# Fitting a minibinder to the helical surface of HxlR

The surface covered by this binder was mostly helical, a stretch of aliphatic and aromatic side chains with charged residues around it. It belonged to HxlR, an HTH-type transcriptional activator from Bacteroidota. Every structure and binding outcome here came from computational prediction, and none was measured in an experiment.

The target sequence was: MRKESSANLENETILRDYCQAMKTLQLFSGRWKISILFAIYSSVKTYTELKSLLPNVSDRMLAKQLNELITDRLLEKEKTKTTSSYRLTSRGRNICKLLELLRTFEDEKS

The starting minibinder, 93 residues long, was: NGEEESESEEEREMDRRLRRQFVEIAKRLYEARKGRMSDDEKEMMELLIELGERGVLSARTIAMYLGVYFRGASPELVRKLADTLRDIRADAQ

In silico complex, binder last:
């Protein structure tokens, strides 16, 4: 094991604590939200279109994720007589811009 | 339905707890590294902490910004990330 300065030790401790919090975050429900946001970022989507784009998601889980995104003000729901459509808010678009930047970054690092 | 509402409240409480953890991590990182941060990195970190404390950002969003910093984002990417935080702050009003 290499000796490190106290500044380097604090940086390692910070990163360790970040990784531990990330493990907890990944166990926490919500993995569909990023996929939902990206799907709607390309164009307004109906519930049925989102369901077909997200294999293995249940109706209960998809409705839950969409409601949480609306509560967080990332999506708006538009109802018609026959269907519901979802569009991004300005805040949702800003999150999607972030996600695009991160995807490009990960591609460059691989 | 009561179980679903209870699960949703538990998930919201977990997100609030994780958000506090990531905000604390961001504060520690800022204090440890601010003397070596660029102006854009400082602005990104300051906005991240402010918006995280206000509850504007989810735990996942804060974690994504921190992850990019830990992986060594270019100065151009850091500037763009700070811009996204400014936009989010503007929308929070």
């Amino acid at each position: 094991m290499r000796k490190e300065s106290s500044a380097n030790l604090e940086n390692e401790t910070i990163l360790r604590d970040y990784c531990q919090a990330m493990k907890t975050l990944q166990l926490f429900s919500g993995r569909w939200k990023i996929s939902i946001l990206f799907a709607i970022y390309s164009s307004v989507k109906t519930y049925t279109e989102l369901k077909s784009l997200l294999p293995n998601v249940s109706d209960r889980m998809l409705a839950k994720q969409l409601n949480e995104l609306i509560t967080d003000r990332l999506l708006e729901k538009e109802k018609t007589k026959t269907t519901s459509s979802y569009r991004l808010t300005s805040r949702g678009r800003n999150i999607c811009k972030l996600l695009e930047l991160l995807r490009t970054f990960e591609d460059e690092k691989s | 339905n009561g179980e679903e509402e209870s699960e949703s409240e538990e998930e919201r409480e977990m997100d609030r707890r994780l958000r506090r953890q990531f905000v604390e991590i961001a504060k520690r990182l800022y204090e440890a590294r601010k003397g070596r941060m660029s102006d854009d990195e400082k602005e990104m970190m300051e906005l991240l902490i402010e918006l995280g404390e206000r509850g504007v950002l989810s735990a996942r969003t804060i974690a994504m910004y921190l992850g990019v910093y830990f992986r060594g984002a270019s100065p151009e990417l850091v500037r763009k990330l700070a811009d996204t935080l400014r936009d989010i702050r503007a929308d929070a009003q």

Each mutant was made from the best design so far, the incumbent, and compared with it. All mutations were in the binder, which met the target through helices 1, 3 and 4.

## The arginines of helix 1

R28M brought a large predicted loss. The binder's R28 had formed salt bridges with target E10 and D17 while resting against target I14, and the methionine mutant could not be placed with confidence. Methionine offers a long nonpolar chain but no charge, so the pairing with those acids was probably what went missing.

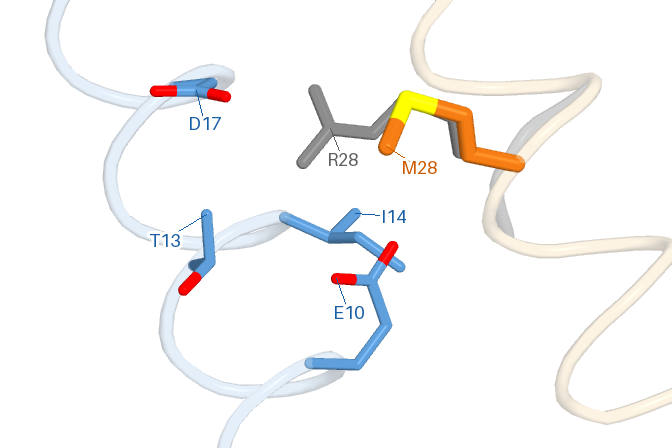
R28M is overlaid on the incumbent's pose, with the old side chain in gray, the new one in orange, and target E10, T13, I14 and D17 in blue. Throughout, dashed lines are the polar contacts of just the one model drawn; a bond that most other predictions lack is treated as absent in the text.

With R12K, predicted binding was essentially unchanged. This arginine had only grazed target T71 and D72, and the lysine found no lasting partner. The charge was preserved, and there was apparently little contact to lose.

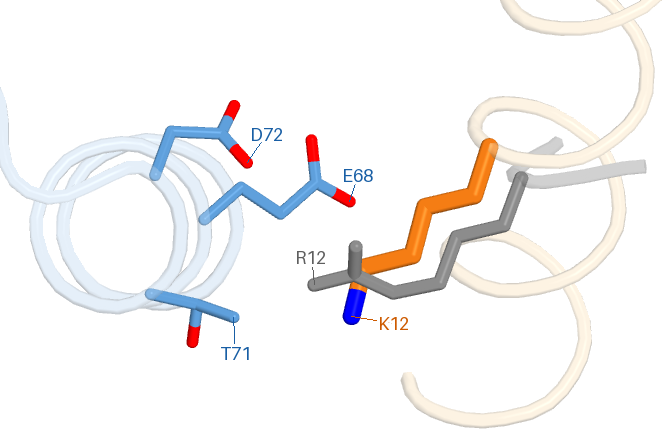
R12K is shown with target E68, T71 and D72.

## The packing faces of helices 3 and 4

L77Y, in helix 4, had a neutral predicted effect. Leucine had leaned on target F105. Tyrosine lay against both L101 and F105 of the target and hydrogen-bonded to their backbone, while binder A73 also reached F105. The added contacts brought no evident advantage, and the starting design remained the incumbent.

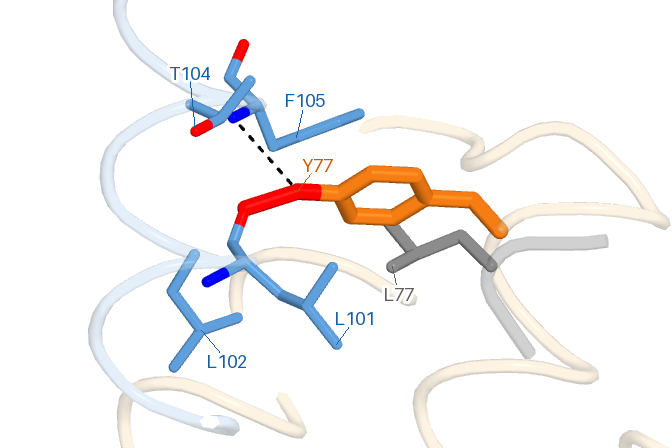
L77Y appears beside target L101, L102, T104 and F105.

The double mutant F70H/I88S was a poorer predicted binder. In helix 3, F70 had covered target I14, L15 and Y18, and in helix 4, I88 had met target I95. No reliable pose emerged for the mutant. Both mutations made a hydrophobic contact residue more polar, a plausible cost, but their shares could not be separated.

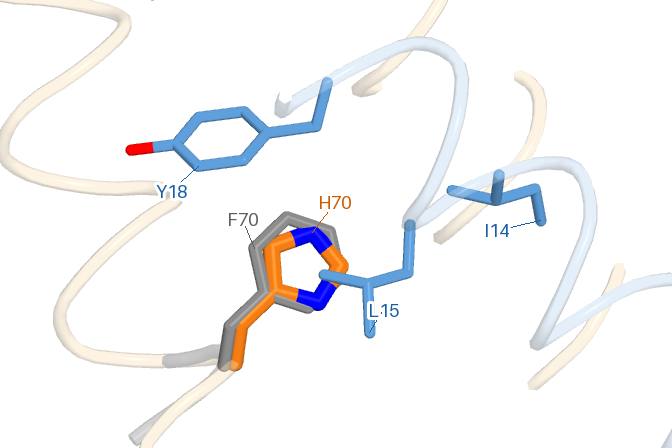
F70H is drawn with target I14, L15 and Y18.

F70N alone left predicted binding about where it was. Asparagine gave up the ring's packing and merely brushed target L15, while binder L29 picked up target I14. The aromatic ring therefore seemed dispensable, despite its hydrophobic partners.

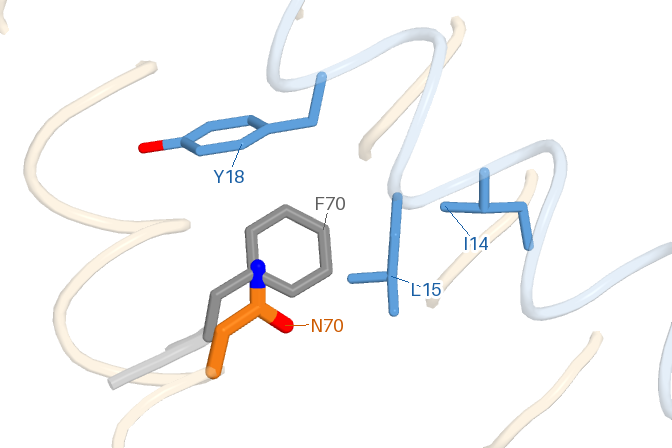
F70N is seen alongside target I14, L15 and Y18.

For A63V/T84R, the predicted effect was negative. The backbone of A63, in helix 3, had hydrogen-bonded to target Y18, and T84, in helix 4, had lightly touched target L98 and L101. The mutant's placement was uncertain. Either a branched side chain crowding Y18 or a charge beside the leucines could have been responsible.

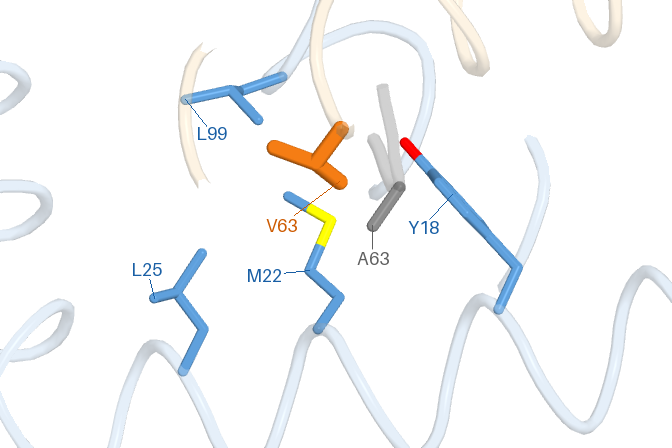
A63V is shown among target Y18, M22, L25 and L99.

F70A gave neither a predicted gain nor a loss. Alanine kept no stable contact with target I14, L15 or Y18, and binder D91 lost its hydrogen bond to the backbone of target R91. With alanine and asparagine both tolerated at binder position 70, I88S became the likelier cause of the F70H/I88S loss, although it was never tested alone.

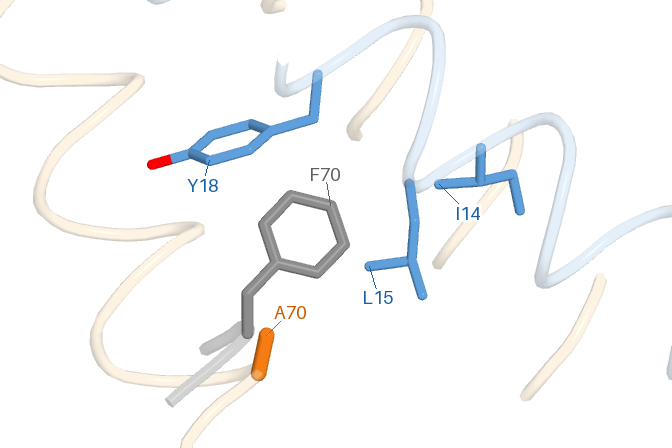
F70A is pictured with target I14, L15 and Y18.

Predicted binding was reduced by Y65R/F70N, both in helix 3. Y65 had rested on target L98 and F70 on the patch around target Y18, but the mutant had no dependable pose. Since F70N alone had been neutral, suspicion fell on Y65R, which may have set a charge against a nonpolar surface.

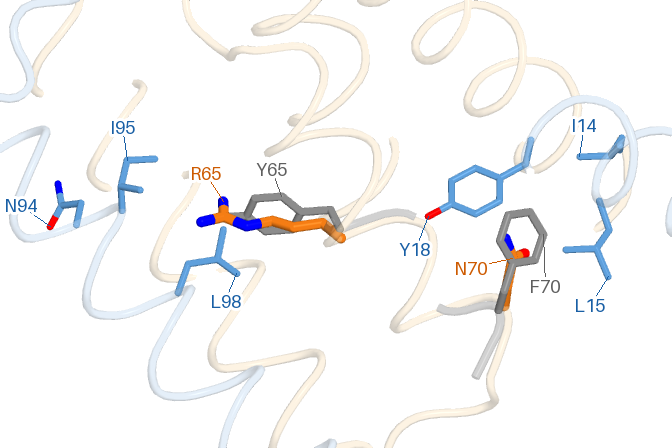
Y65R/F70N is overlaid on the incumbent's pose, with target I14, L15, Y18, N94, I95 and L98.

L81I produced a large predicted gain, and this mutant became the incumbent. The helix 4 residue packed against target L101 both before and after. Elsewhere, binder S8 gained a hydrogen bond to target E68, binder Y65 gained one to the backbone of target L98, and binder L29 reached target I14. Meanwhile, binder M64, V68 and F70 lost their packing with target L99, L102 and I14, respectively. Isoleucine branches closer to the backbone than leucine and may have shifted how the helices sat, but its own contact did not explain so large an effect.

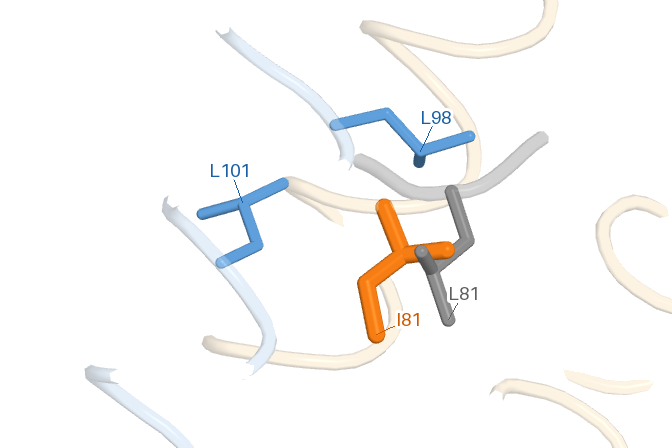
L81I is shown next to target L98 and L101.

On that background, F70L/K80R made no appreciable difference to predicted binding. Leucine retained the phenylalanine's contacts with target L15 and Y18, and in helix 4 arginine lay against target L101 as lysine had. Both mutations conserved the side chain's general character, which probably accounted for the tie.

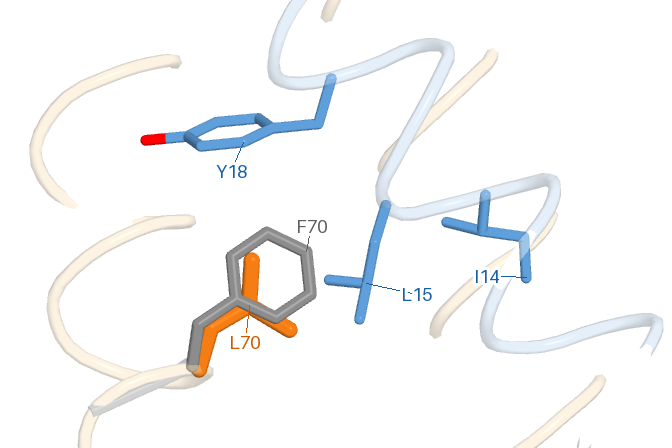
F70L appears with target I14, L15 and Y18.

M64R made a much poorer predicted binder. In the incumbent, this helix 3 methionine touched target I34 and L102, whereas arginine kept only L102 and formed no salt bridge. In this setting, the cost may have come from lost packing and from an unpaired charge beside hydrophobic residues.

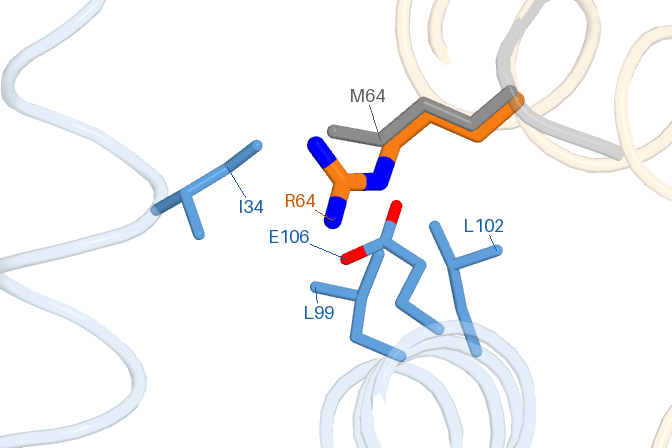
M64R is drawn with target I34, L99, L102 and E106.

Y65V improved predicted binding and was carried forward with L81I. Tyrosine had packed against target L98 and L102 and hydrogen-bonded to their backbone, while valine simply touched L102. Binder I81 now reached target L98, binder R71 lay against target K109, and binder E11 no longer sat close to the like charge of target E68. Hydrogen bonds from binder G72 and S74 to target K109 and E108 were lost. A compact nonpolar residue may have let the surfaces settle together, a reading consistent with the earlier loss when a long, charged arginine stood here.

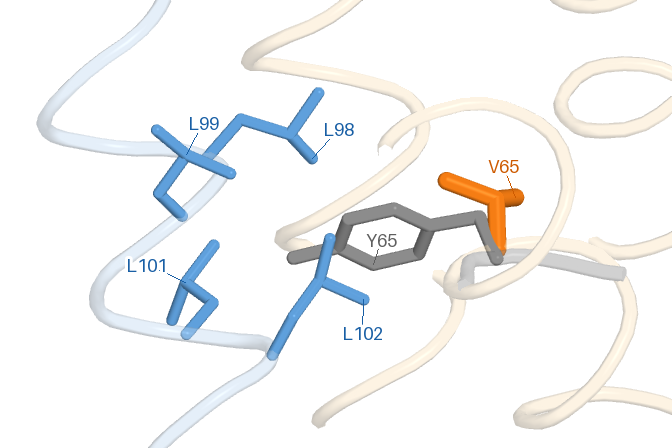
Y65V is seen with target L98, L99, L101 and L102.

## The contacts along helices 1 and 3

R33K, in helix 1, left predicted binding unchanged. Both side chains only skimmed target N11, so the swap probably altered little locally. Binder L29 lost its contact with target I14 at no evident cost.

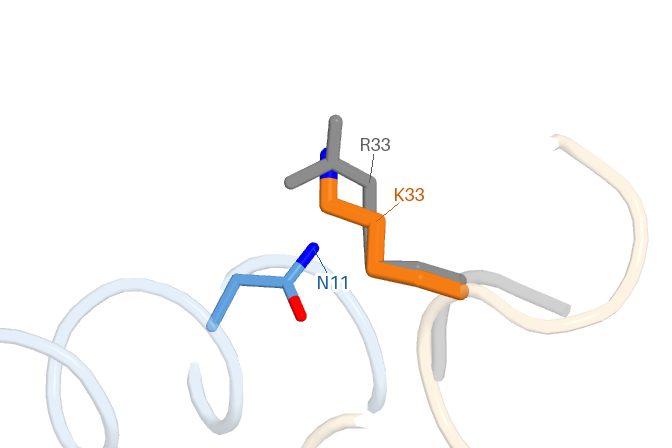
R33K is shown with target N11.

The predicted effect of A59D, in helix 3, was also neutral. Alanine and aspartate each made only glancing contact with target L25, suggesting that the position was peripheral enough to accept a charge.

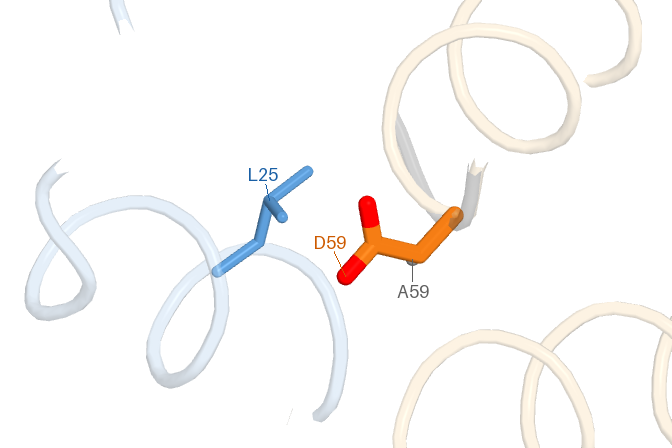
A59D appears beside target L25.

M14I was about as good a predicted binder as the incumbent. Either hydrophobic side chain reached from helix 1 to target F28, which apparently accepted both shapes. Binder R71 stopped packing against target K109, without a clear penalty.

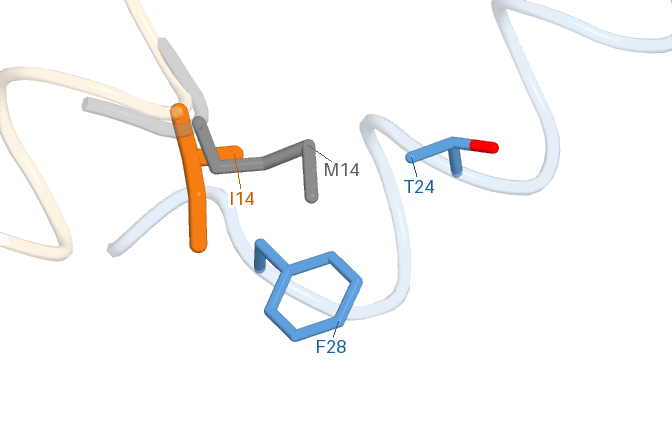
M14I is pictured with target T24 and F28.

A predicted loss followed I25M/A63D. In helix 1, methionine kept the isoleucine's contacts with target D17 and Y18 and added target A21. In helix 3, aspartate preserved the backbone hydrogen bond to target Y18, added a side-chain bond to it, and pressed against target L25. Binder L29 and R71, however, lost their packing with target I14 and K109. Moving a carboxylate out of water and against a leucine may have cost more than the new contacts repaid, but neither mutation was tested alone.

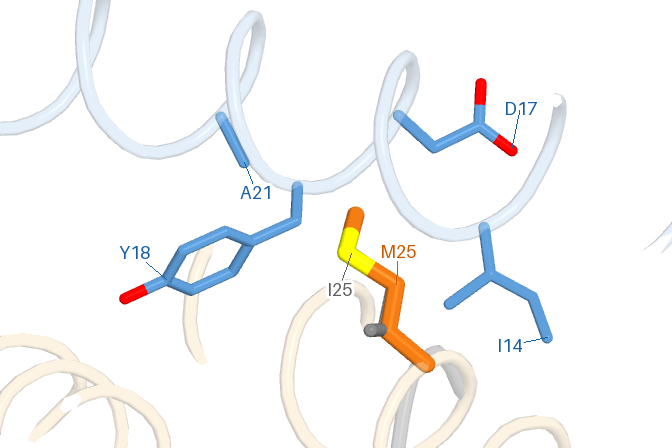
I25M is drawn with target I14, D17, Y18 and A21.

With E4I/E10Q, early in helix 1, predicted binding held steady. E4 had packed against target R60 and formed a salt bridge with it, whereas isoleucine hardly reached it. Glutamine lost the faint contact that E10 had made with target F28. This salt bridge thus seemed far more expendable than those of binder R28.

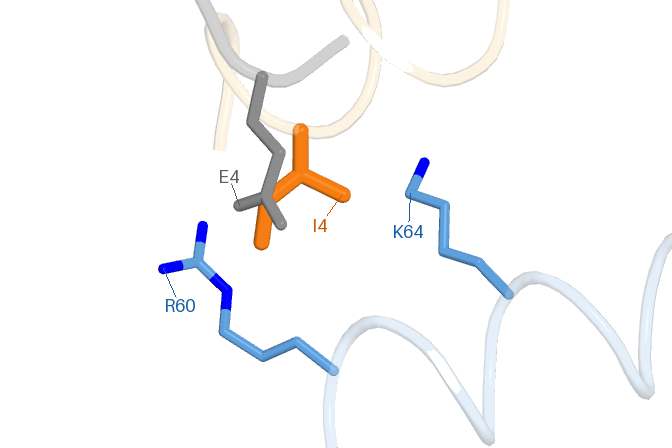
E4I is shown with target R60 and K64.

M64R/F70L had a positive predicted effect, and both helix 3 mutations were kept. Arginine retained the methionine's contact with target L102 and formed a salt bridge with target E106, which binder R71 gave up. Leucine touched only target Y18, where phenylalanine had also covered I14 and L15. Binder R33 gained a hydrogen bond to target N11, while binder R12 came near the like charge of target K33.

Earlier, M64R alone had caused a large predicted loss. This time valine stood at binder position 65, the methionine had no contact with target I34 to lose, and the arginine found an acidic partner. Those differences may explain the reversal, but F70L arrived in the same step, so the gain belonged to the pair.

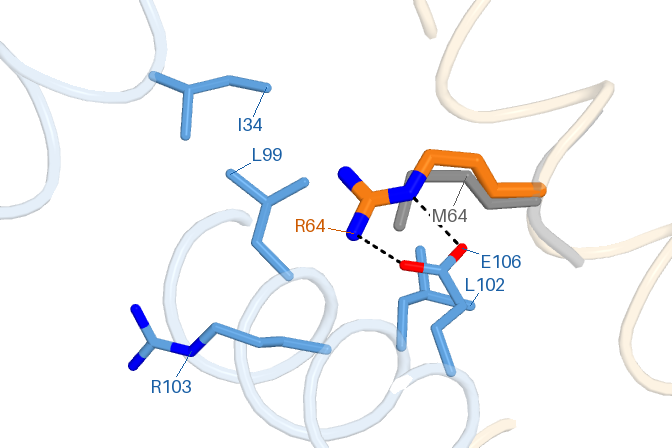
M64R is seen among target I34, L99, L102, R103 and E106.

## The whole interface

The best design carried M64R/Y65V/F70L/L81I. It was a far better predicted binder than the starting design, and its interface was modelled with confidence.

Its sequence was: NGEEESESEEEREMDRRLRRQFVEIAKRLYEARKGRMSDDEKEMMELLIELGERGVLSARTIARVLGVYLRGASPELVRKIADTLRDIRADAQ

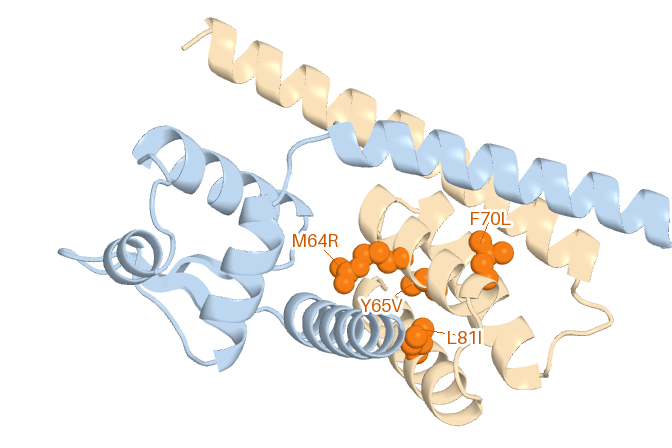
The final complex is shown with the target in pale blue, the binder in pale orange, and the side chains of M64R/Y65V/F70L/L81I as orange spheres.

The predictions favored nonpolar cover for the target's hydrophobic patches. Binder M14, L18, F22, I25 and L66 covered the region of target Y18, L25 and F28, although most of these positions were never varied. Binder V65, V68, L77, I81 and I88 covered the helix running from target I95 to F105. The clearest individual preferences lay there, for isoleucine over leucine at binder position 81 and for valine over tyrosine at 65.

Among the binder's charges, the predictions favored keeping R28 beside target D17. They supported R64 only in the company of V65 and L70, where it paired with target E106. Binder positions 4, 10, 12, 14, 33, 59, 70, 77 and 80 each tolerated some substitution, and extra hydrogen bonds alone were no guarantee of a predicted gain. The changes to avoid were removing the charge at binder position 28 and leaving an unpaired one at 64. More tentatively, since the evidence came from double mutants, the predictions also argued against charged or small polar side chains at binder positions 63, 65, 84 and 88, which faced the target's leucines and isoleucines.